# Designing a minibinder against a B12-binding domain

The target was a B12-binding domain-containing protein from the Terrabacteria group.

Target sequence: MAQQRKKIKVLLAQFPLETHSRGMFTVAGQLRDAGMEVVLIGNELPERVIETAIQEDVDVIGISTYCGGELALGSDLLKAAEEKGIKDSTVFLMGGIFPPKDIPKLKEMGFSNTFLSATREEIVSCIEKAVAEKRGAS

Starting binder sequence: MTEEEIDAALDKFLATPEFREKARRAAEELGGQMSEEELVANVKNGVKMLGEYSPALLRDRLKGVEEFVKETGDEDASFNVDVIKKYLKLQ

The predicted pose of the binder on its target:
Amino acid sequence: MAQQRKKIKVLLAQFPLETHSRGMFTVAGQLRDAGMEVVLIGNELPERVIETAIQEDVDVIGISTYCGGELALGSDLLKAAEEKGIKDSTVFLMGGIFPPKDIPKLKEMGFSNTFLSATREEIVSCIEKAVAEKRGAS
Amino acid sequence: MTEEEIDAALDKFLATPEFREKARRAAEELGGQMSEEELVANVKNGVKMLGEYSPALLRDRLKGVEEFVKETGDEDASFNVDVIKKYLKLQ
């Protein structure tokens, strides 16, 4: 079967109290240059992020976090995703600045990849691989 | 306090010369990405959203952000600490 590959759609968001969006806008541009669709939303609580992800039928939810709260709000995001039935079909990424000791915890809860300092190629390749795995595992 | 009284008290705090000087410096460090006025509005909205969502989460975030500021000296995170502390005192 030669299934037409659906264009990858990525939702990028920040939680409340994030004041730095430049990195997120830069990543959005990089992903668009790589042929992906990117939905940007502002500072939103986990439930609203998940509602938007469902409305837009995204493949990926990427959270840009700079000012802390990555563990607690990330956990609430994944709980909301599970409650709405999209956790297993969606790639969850977290980028920004947070303690490296939090990386194993974020991965254990369901953020498949985290980025403290990543190149365009690393981010794009990670997304393509993760989405392919999700689409193949279904 | 009522939500209206909290909002007014927060506006009063955010208008103080001491806070506005911190906000001005933070906006300069962002290189014009966000104006001082936009930064103040964003942090006010953010603390209310998160505080209404979960005061316990906001307290935990305060501890984490304070530790981050101590380690790095990040002016933007310091700005947020002041607003979080003020909001929590008003609860």

All structures and binding outcomes here came from computation, not from experimental measurement.

## 1. Leu39Ser

With Leu39Ser in place, the binder was predicted to outperform the starting design. Leu39, in binder helix 3, had rested against target Thr19, whereas the small, polar serine made no lasting contact. Elsewhere, binder Phe68 gained a contact with target His20, so the benefit may have come from a shift in how the binder sat. This variant became the parent for the next edits.

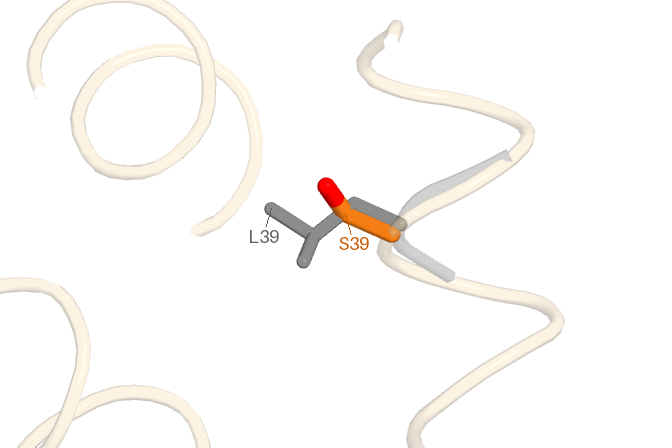
Leu39Ser, with the old binder laid onto the new pose, the old side chain gray and the new one orange; target residues, blue in these close-ups, are too distant to appear here. The close-ups each come from a single predicted structure, whose polar contacts are dashed; only those that persist from model to model count as bonds in the text.

## 2. Met34Glu, Gly64Arg and Asp76Glu

The binder was changed by Met34Glu, Gly64Arg and Asp76Glu, and predicted binding was impaired. In binder helix 4, Gly64 had grazed target Cys67, while arginine lay against target Gly68 and formed a salt bridge with Glu70. Binder residue 76 traded its hydrogen bond to target Thr19 for packing there and a bond to the His20 backbone. Binder loop residue 34 had no stable contact in either form. The loss could not be assigned to one edit, and the parent was kept.

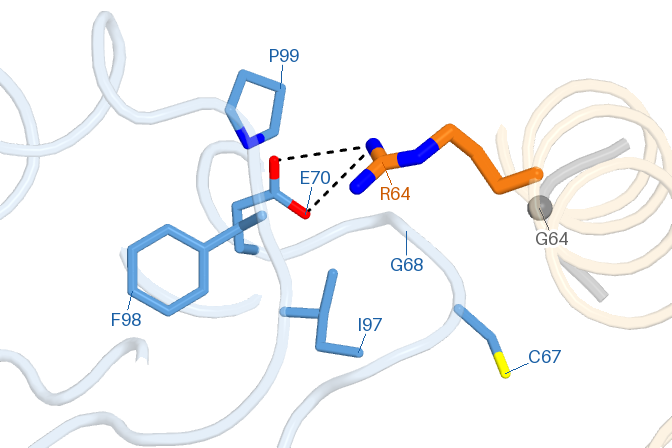
Gly64Arg with target Cys67, Gly68, Glu70 and Ile97 to Pro99.

## 3. Arg61Lys

The binder with Arg61Lys was expected to bind far less avidly than the parent, which was retained. From binder helix 4, Arg61 had hydrogen-bonded to the backbone of target Pro16, Cys67 and Gly68, leaned on Leu17 and Cys67, and formed a salt bridge with Glu18. The lysine variant could not be placed reliably on the target. Lysine's lone amino group probably could not reproduce the guanidinium's network, yet still brought a charge that needed partners.

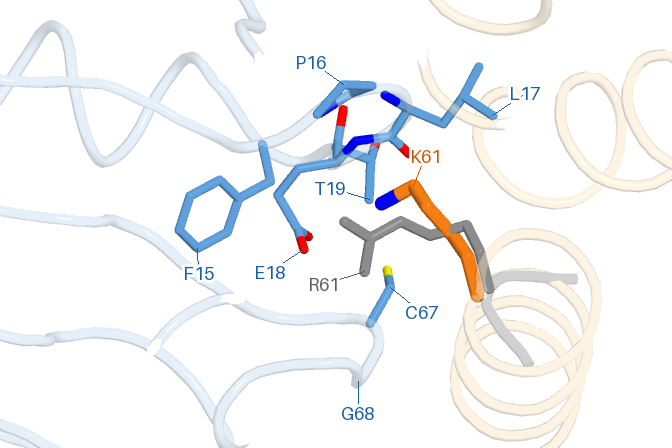
Arg61Lys, laid onto the earlier design's pose, with target Phe15 to Thr19, Cys67 and Gly68.

## 4. Val43Ile

Once Val43Ile was made, the modelled interaction was undermined, and the edit was dropped. Both side chains, in binder helix 3, only brushed target Leu17, but binder Arg61 lost its packing against that leucine. The extra methylene may have disturbed the local fit without adding useful contact.

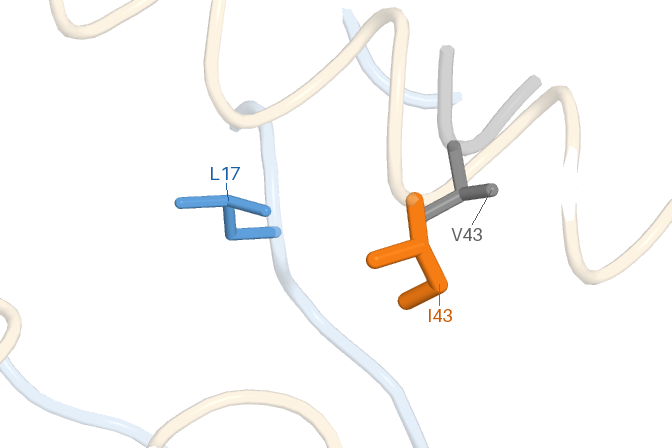
Val43Ile beside target Leu17.

## 5. Gln33Lys, Tyr53Lys and Glu67Arg

Against the parent, the variant with Gln33Lys, Tyr53Lys and Glu67Arg roughly tied on predicted affinity. In binder helix 3, Tyr53 had touched target Leu45 and Leu73 and hydrogen-bonded to target Asp76. Lysine kept only Leu45 of these, adding a salt bridge with target Glu47. Binder loop residue 33 lost its contact with target Phe25, and binder Arg67 just reached target Gly68 and Pro99. Gains and losses may have cancelled, and the parent stayed.

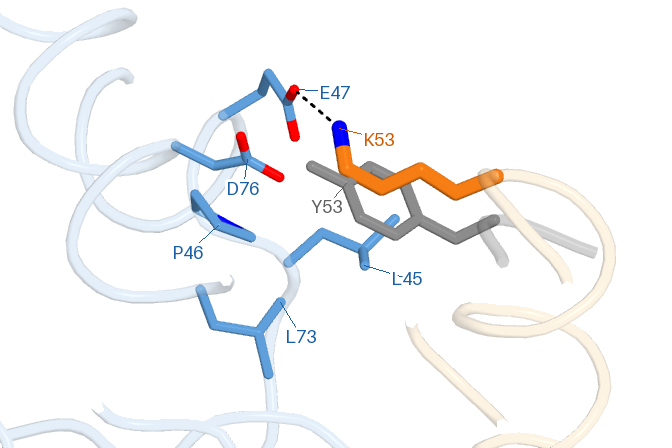
Tyr53Lys with target Leu45, Pro46, Glu47, Leu73 and Asp76.

## 6. Arg61Val

With Arg61Val in place, the binder was predicted to outperform the parent by a wide margin. Arginine's whole network with the target loops disappeared, and valine sat against Leu73 in a target helix. Binder Leu30 and Met34 gained contacts with target Thr19, and binder Asn42 hydrogen-bonded to the backbone of target Glu18. Several other contacts lapsed, including binder Val47 with target Leu17.

These scattered changes suggested that the binder had reseated. A compact hydrophobic residue avoids the cost of stripping water from a charge, which arginine may have only partly repaid and lysine less still. This variant became the parent.

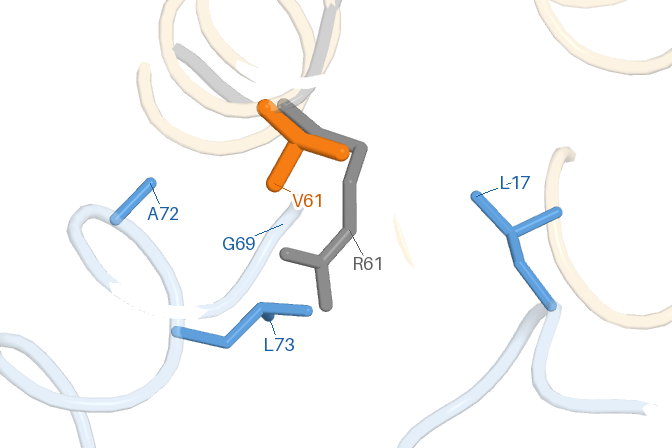
Arg61Val, with the old binder laid onto the new pose, near target Leu17, Gly69, Ala72 and Leu73.

## 7. Ser39Leu, Tyr53His and Asp76Glu

The binder was changed by Ser39Leu, Tyr53His and Asp76Glu, and predicted binding was enhanced. Binder His53 kept tyrosine's contact with target Leu45 and added Glu47. In binder helix 5, the longer Glu76 retained the packing and hydrogen bond with target Thr19 and also bonded to His20. The restored Leu39 only skimmed target Thr19.

All three edits were carried forward, though none could be credited alone. Asp76Glu had also been part of the weaker variant 2, and Ser39Leu reversed an earlier gain, so their effects may have depended on context.

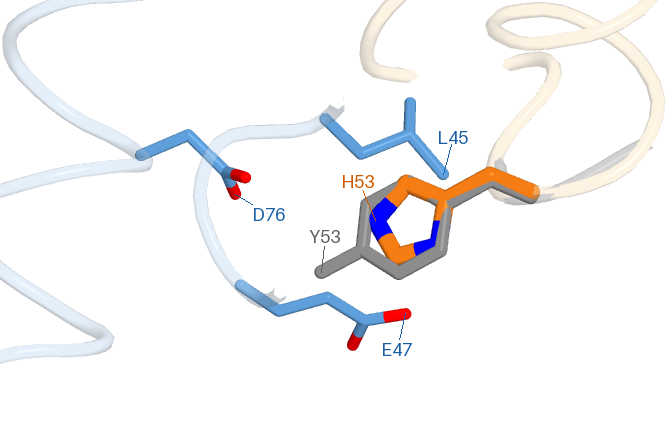
Tyr53His with target Leu45, Glu47 and Asp76.

## 8. Gln33Leu

The binder with Gln33Leu was expected to bind about as avidly as the parent. Gln33, in a binder loop, had lain against target Arg22, while leucine found no consistent partner. Binder Val65 gained packing with target Gly68. The Arg22 contact appeared dispensable, and the parent was unchanged.

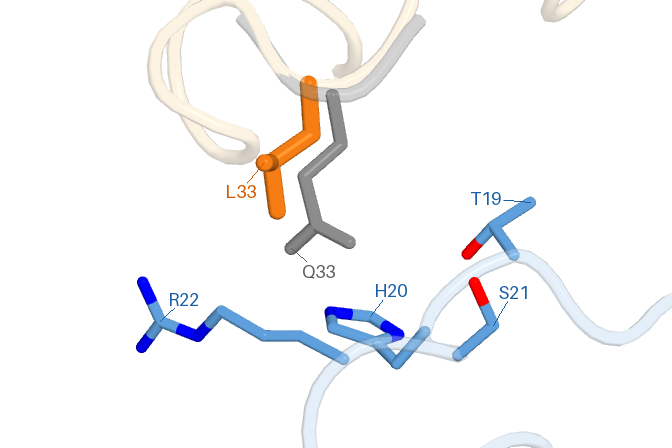
Gln33Leu with target Thr19 to Arg22.

## 9. Val43Ala

Once Val43Ala was made, the modelled interaction was essentially preserved. Like valine, binder Ala43 made only glancing contact with target Leu17. Trimming this side chain seemed harmless, whereas enlarging it had hurt in an earlier parent. The edit was not adopted.

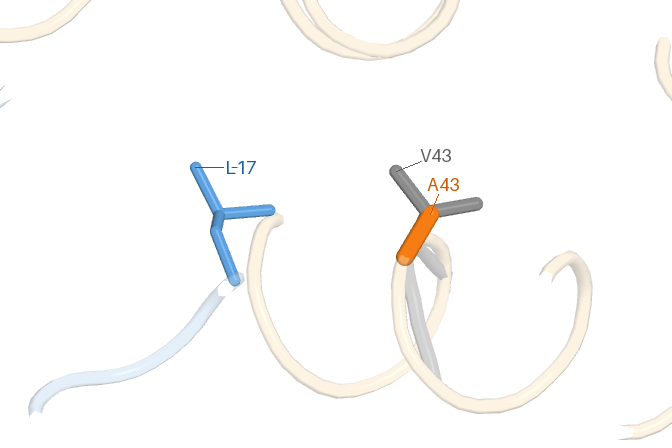
Val43Ala beside target Leu17.

## 10. Leu50Trp

Against the parent, the Leu50Trp variant lost heavily on predicted affinity and was discarded. Leu50, in binder helix 3, had nestled against target Pro16 and Leu17. Tryptophan kept both, reached target Phe15, Leu45, Pro46 and Leu73, and hydrogen-bonded to the Pro16 backbone. However, binder His53, Leu57 and Phe68 lost their respective contacts with target Glu47, Leu73 and Cys67. The bulky indole probably made its own contacts at the expense of the surrounding fit.

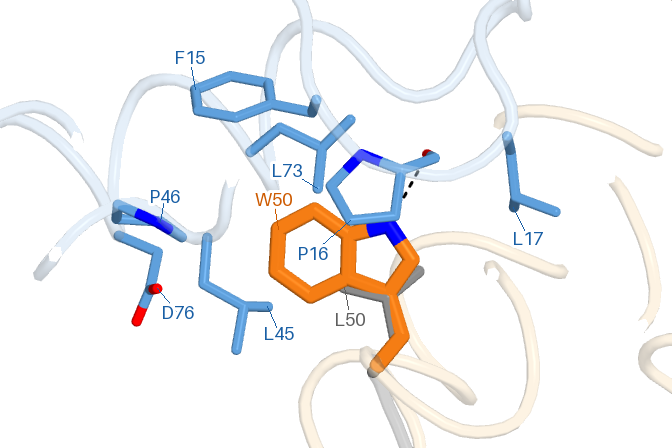
Leu50Trp with target Phe15 to Leu17, Leu45, Pro46 and Leu73.

## 11. Leu50Ile

With Leu50Ile in place, the binder approximately matched the parent in predicted binding. Isoleucine held on to target Pro16 and Leu17 and added Leu73, while binder Met49 lost target Leu45. This hydrophobic patch seemed to accept a change of branching at leucine's size. The parent kept Leu50.

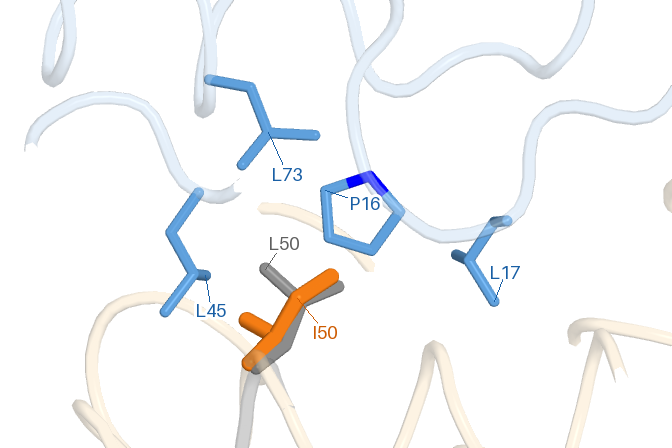
Leu50Ile with target Pro16, Leu17, Leu45 and Leu73.

## 12. Gly64Ile

The binder was changed by Gly64Ile, and predicted binding was severely impaired. Binder Gly64 had lightly touched target Gly68, whereas isoleucine pressed against target Gly69 and Leu71. Binder Val65 lost its backbone-to-backbone hydrogen bond with target Gly68, and binder Glu71 lost target Pro99. Glycine probably let helix 4 approach the target loop more closely than a bulky residue could, which would also fit the result with Gly64Arg in variant 2. Glycine was retained.

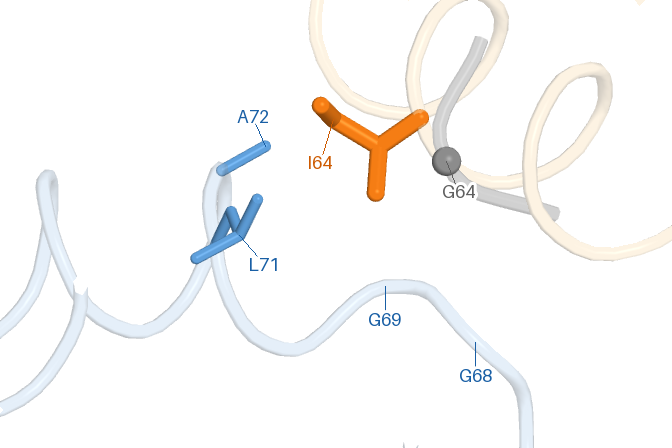
Gly64Ile with target Gly68, Gly69, Leu71 and Ala72.

## 13. Gln33Tyr

The binder with Gln33Tyr was expected to bind roughly as avidly as the parent. Tyrosine exchanged glutamine's contact with target Arg22 for a hydrogen bond to target Ser21. Such a bond from a binder loop may do little more than replace one to water. The edit was not taken forward.

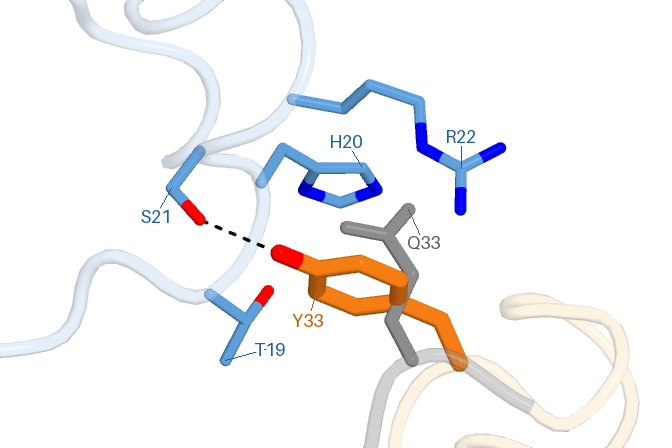
Gln33Tyr with target Thr19 to Arg22.

## 14. Ala26Val, Gln33Glu and Asp60Glu

Once Ala26Val, Gln33Glu and Asp60Glu were made, the modelled interaction stayed much as in the parent. Binder Glu33 remained against target Arg22 and hydrogen-bonded to the Ser21 backbone, but formed no salt bridge. Residue 26, in binder helix 2, still had no regular target contact, and residue 60, in helix 4, still only grazed target Ala72. These positions seemed peripheral, and the parent stayed.

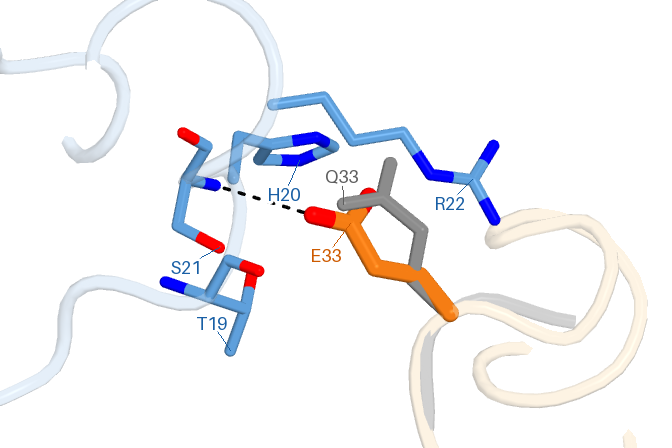
Gln33Glu with target Thr19 to Arg22.

## 15. His53Lys

Against the parent, the His53Lys variant about tied on predicted affinity and was not adopted. Lysine preserved histidine's packing with target Leu45 and Glu47 and added salt bridges with target Glu47 and Asp76. The charge complemented this acidic patch, but the cost of desolvating and ordering a flexible side chain may have offset the attraction.

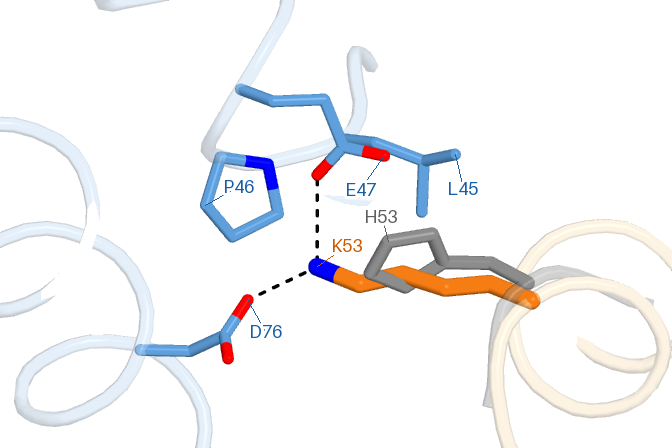
His53Lys with target Leu45, Pro46, Glu47 and Asp76.

## 16. Met49Leu, Val61Ala and Glu71Arg

With Met49Leu, Val61Ala and Glu71Arg in place, the binder was predicted to underperform the parent. Binder Leu49 kept methionine's contacts with target Pro16 and Leu45. Binder Ala61 lost valine's hold on target Leu73 and only skimmed Leu17, Gly68, Gly69 and Ala72. In binder helix 4, Arg71 kept target Pro99 but lost Lys101. An underfilled site at 61 or repulsion from Lys101 could each explain the decline, but neither was isolated. The parent was kept.

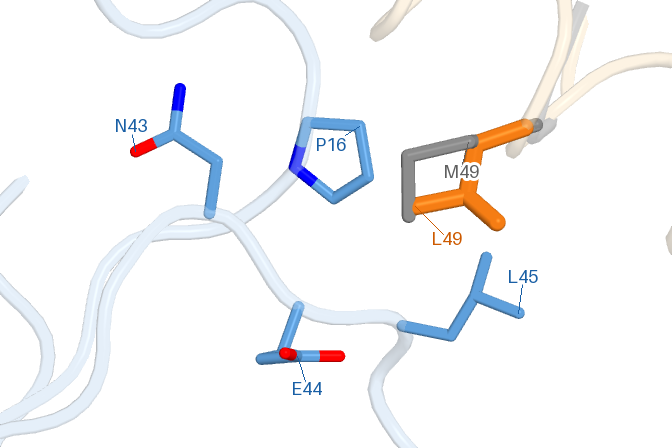
Met49Leu with target Pro16, Asn43, Glu44 and Leu45.

## 17. Leu30Gln

The binder was changed by Leu30Gln, with no clear net effect on predicted binding. Leu30, in binder helix 2, had rested on target Thr19 and His20. Glutamine stayed against His20 and hydrogen-bonded to Thr19, suggesting that this polar stretch of loop accepted either kind of partner. The parent kept leucine.

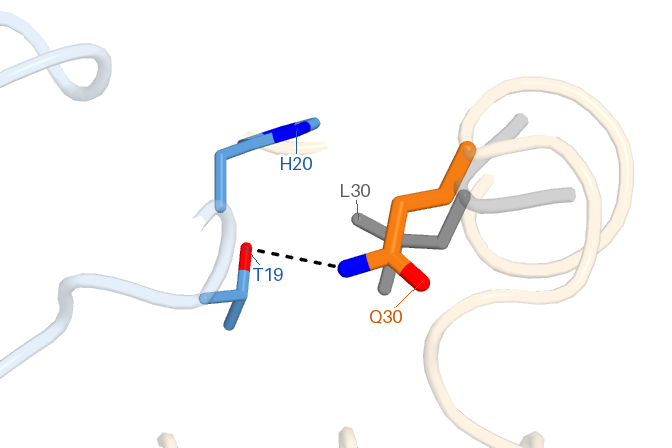
Leu30Gln with target Thr19 and His20.

## 18. Gln33Arg, Leu57Ile and Val65Ile

The binder with Gln33Arg, Leu57Ile and Val65Ile was expected to bind less avidly than the parent. Binder Arg33 placed a positive charge beside target Arg22. In binder helix 4, Leu57 had spanned target Ala72, Leu73 and Asp76, but isoleucine reached only Asp76. Binder Ile65 kept the backbone bond with target Gly68 and added packing there. Repulsion and lost hydrophobic contact were both plausible causes, and the set was dropped.

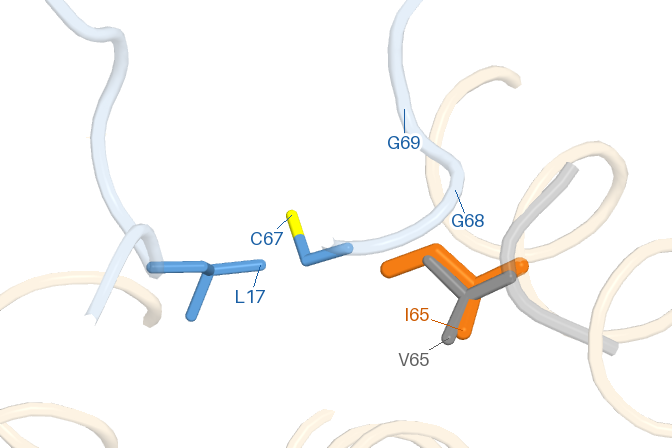
Val65Ile with target Leu17 and Cys67 to Gly69.

## 19. Gln33His, Leu57Tyr and Phe68His

Once Gln33His, Leu57Tyr and Phe68His were made, the modelled interaction was sharply undermined. In binder helix 4, Phe68 had covered target Cys67, Gly68, Ile97 and Pro99. The smaller, more polar histidine lost Ile97 and Pro99, though it hydrogen-bonded to the backbone of target Tyr66. Binder Tyr57 lost target Ala72, and binder His33 swapped target Arg22 for a bond to Ser21. Given the earlier tolerance at 33, poorer packing at 57 or 68 seemed the likelier cause. The parent was retained.

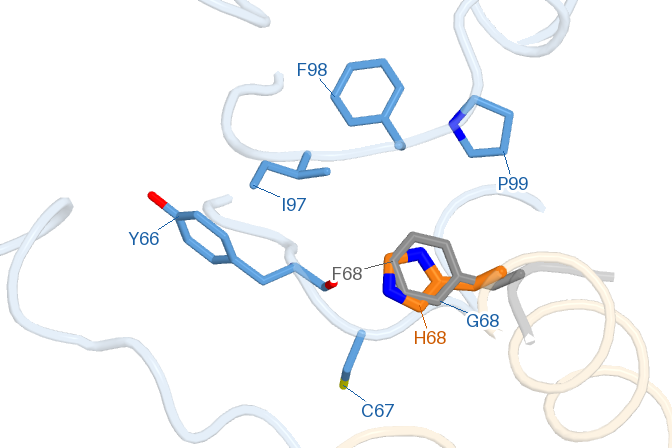
Phe68His with target Tyr66 to Gly68 and Ile97 to Pro99.

## The final design and what the target wants

Variant 7 was the best overall, with a confidently modelled interface and far stronger predicted binding than the start. Its net edits were Tyr53His, Arg61Val and Asp76Glu.

Final binder sequence: MTEEEIDAALDKFLATPEFREKARRAAEELGGQMSEEELVANVKNGVKMLGEHSPALLRDVLKGVEEFVKETGDEEASFNVDVIKKYLKLQ

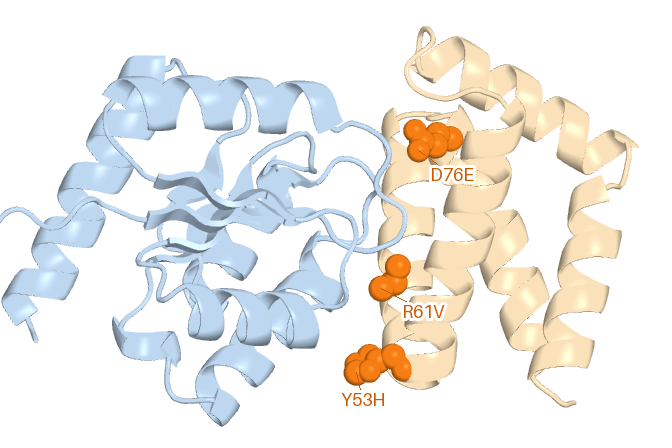
The final complex, with the target pale blue, the binder pale orange and the side chains that differ from the start as orange spheres.

The predictions favored well-fitted hydrophobic side chains on binder helices 3 and 4. The clearest preferences were valine at 61 against target Leu73, leucine or isoleucine at 50 against target Pro16 and Leu17, and glycine at 64, which apparently left room for binder Val65 to bond to the target Gly68 backbone. Binder Leu57 against target Ala72 and Leu73, and binder Phe68 against target Ile97 and Pro99, also looked worth keeping, though they were edited only in combinations.

Polar residues fitted around this core: binder Glu76 by target Thr19 and His20, histidine or lysine at 53 by target Glu47, and binder Glu67 and Glu71 by target Lys101. Binder position 30 accepted leucine or glutamine, and 33 tolerated varied side chains.

The predictions disfavored added bulk at binder positions 43, 50 and 64, and a positive charge at 61, especially lysine. Extra salt bridges or contacts did not by themselves improve predicted binding, and the largest losses from added bulk came where neighboring contacts were displaced.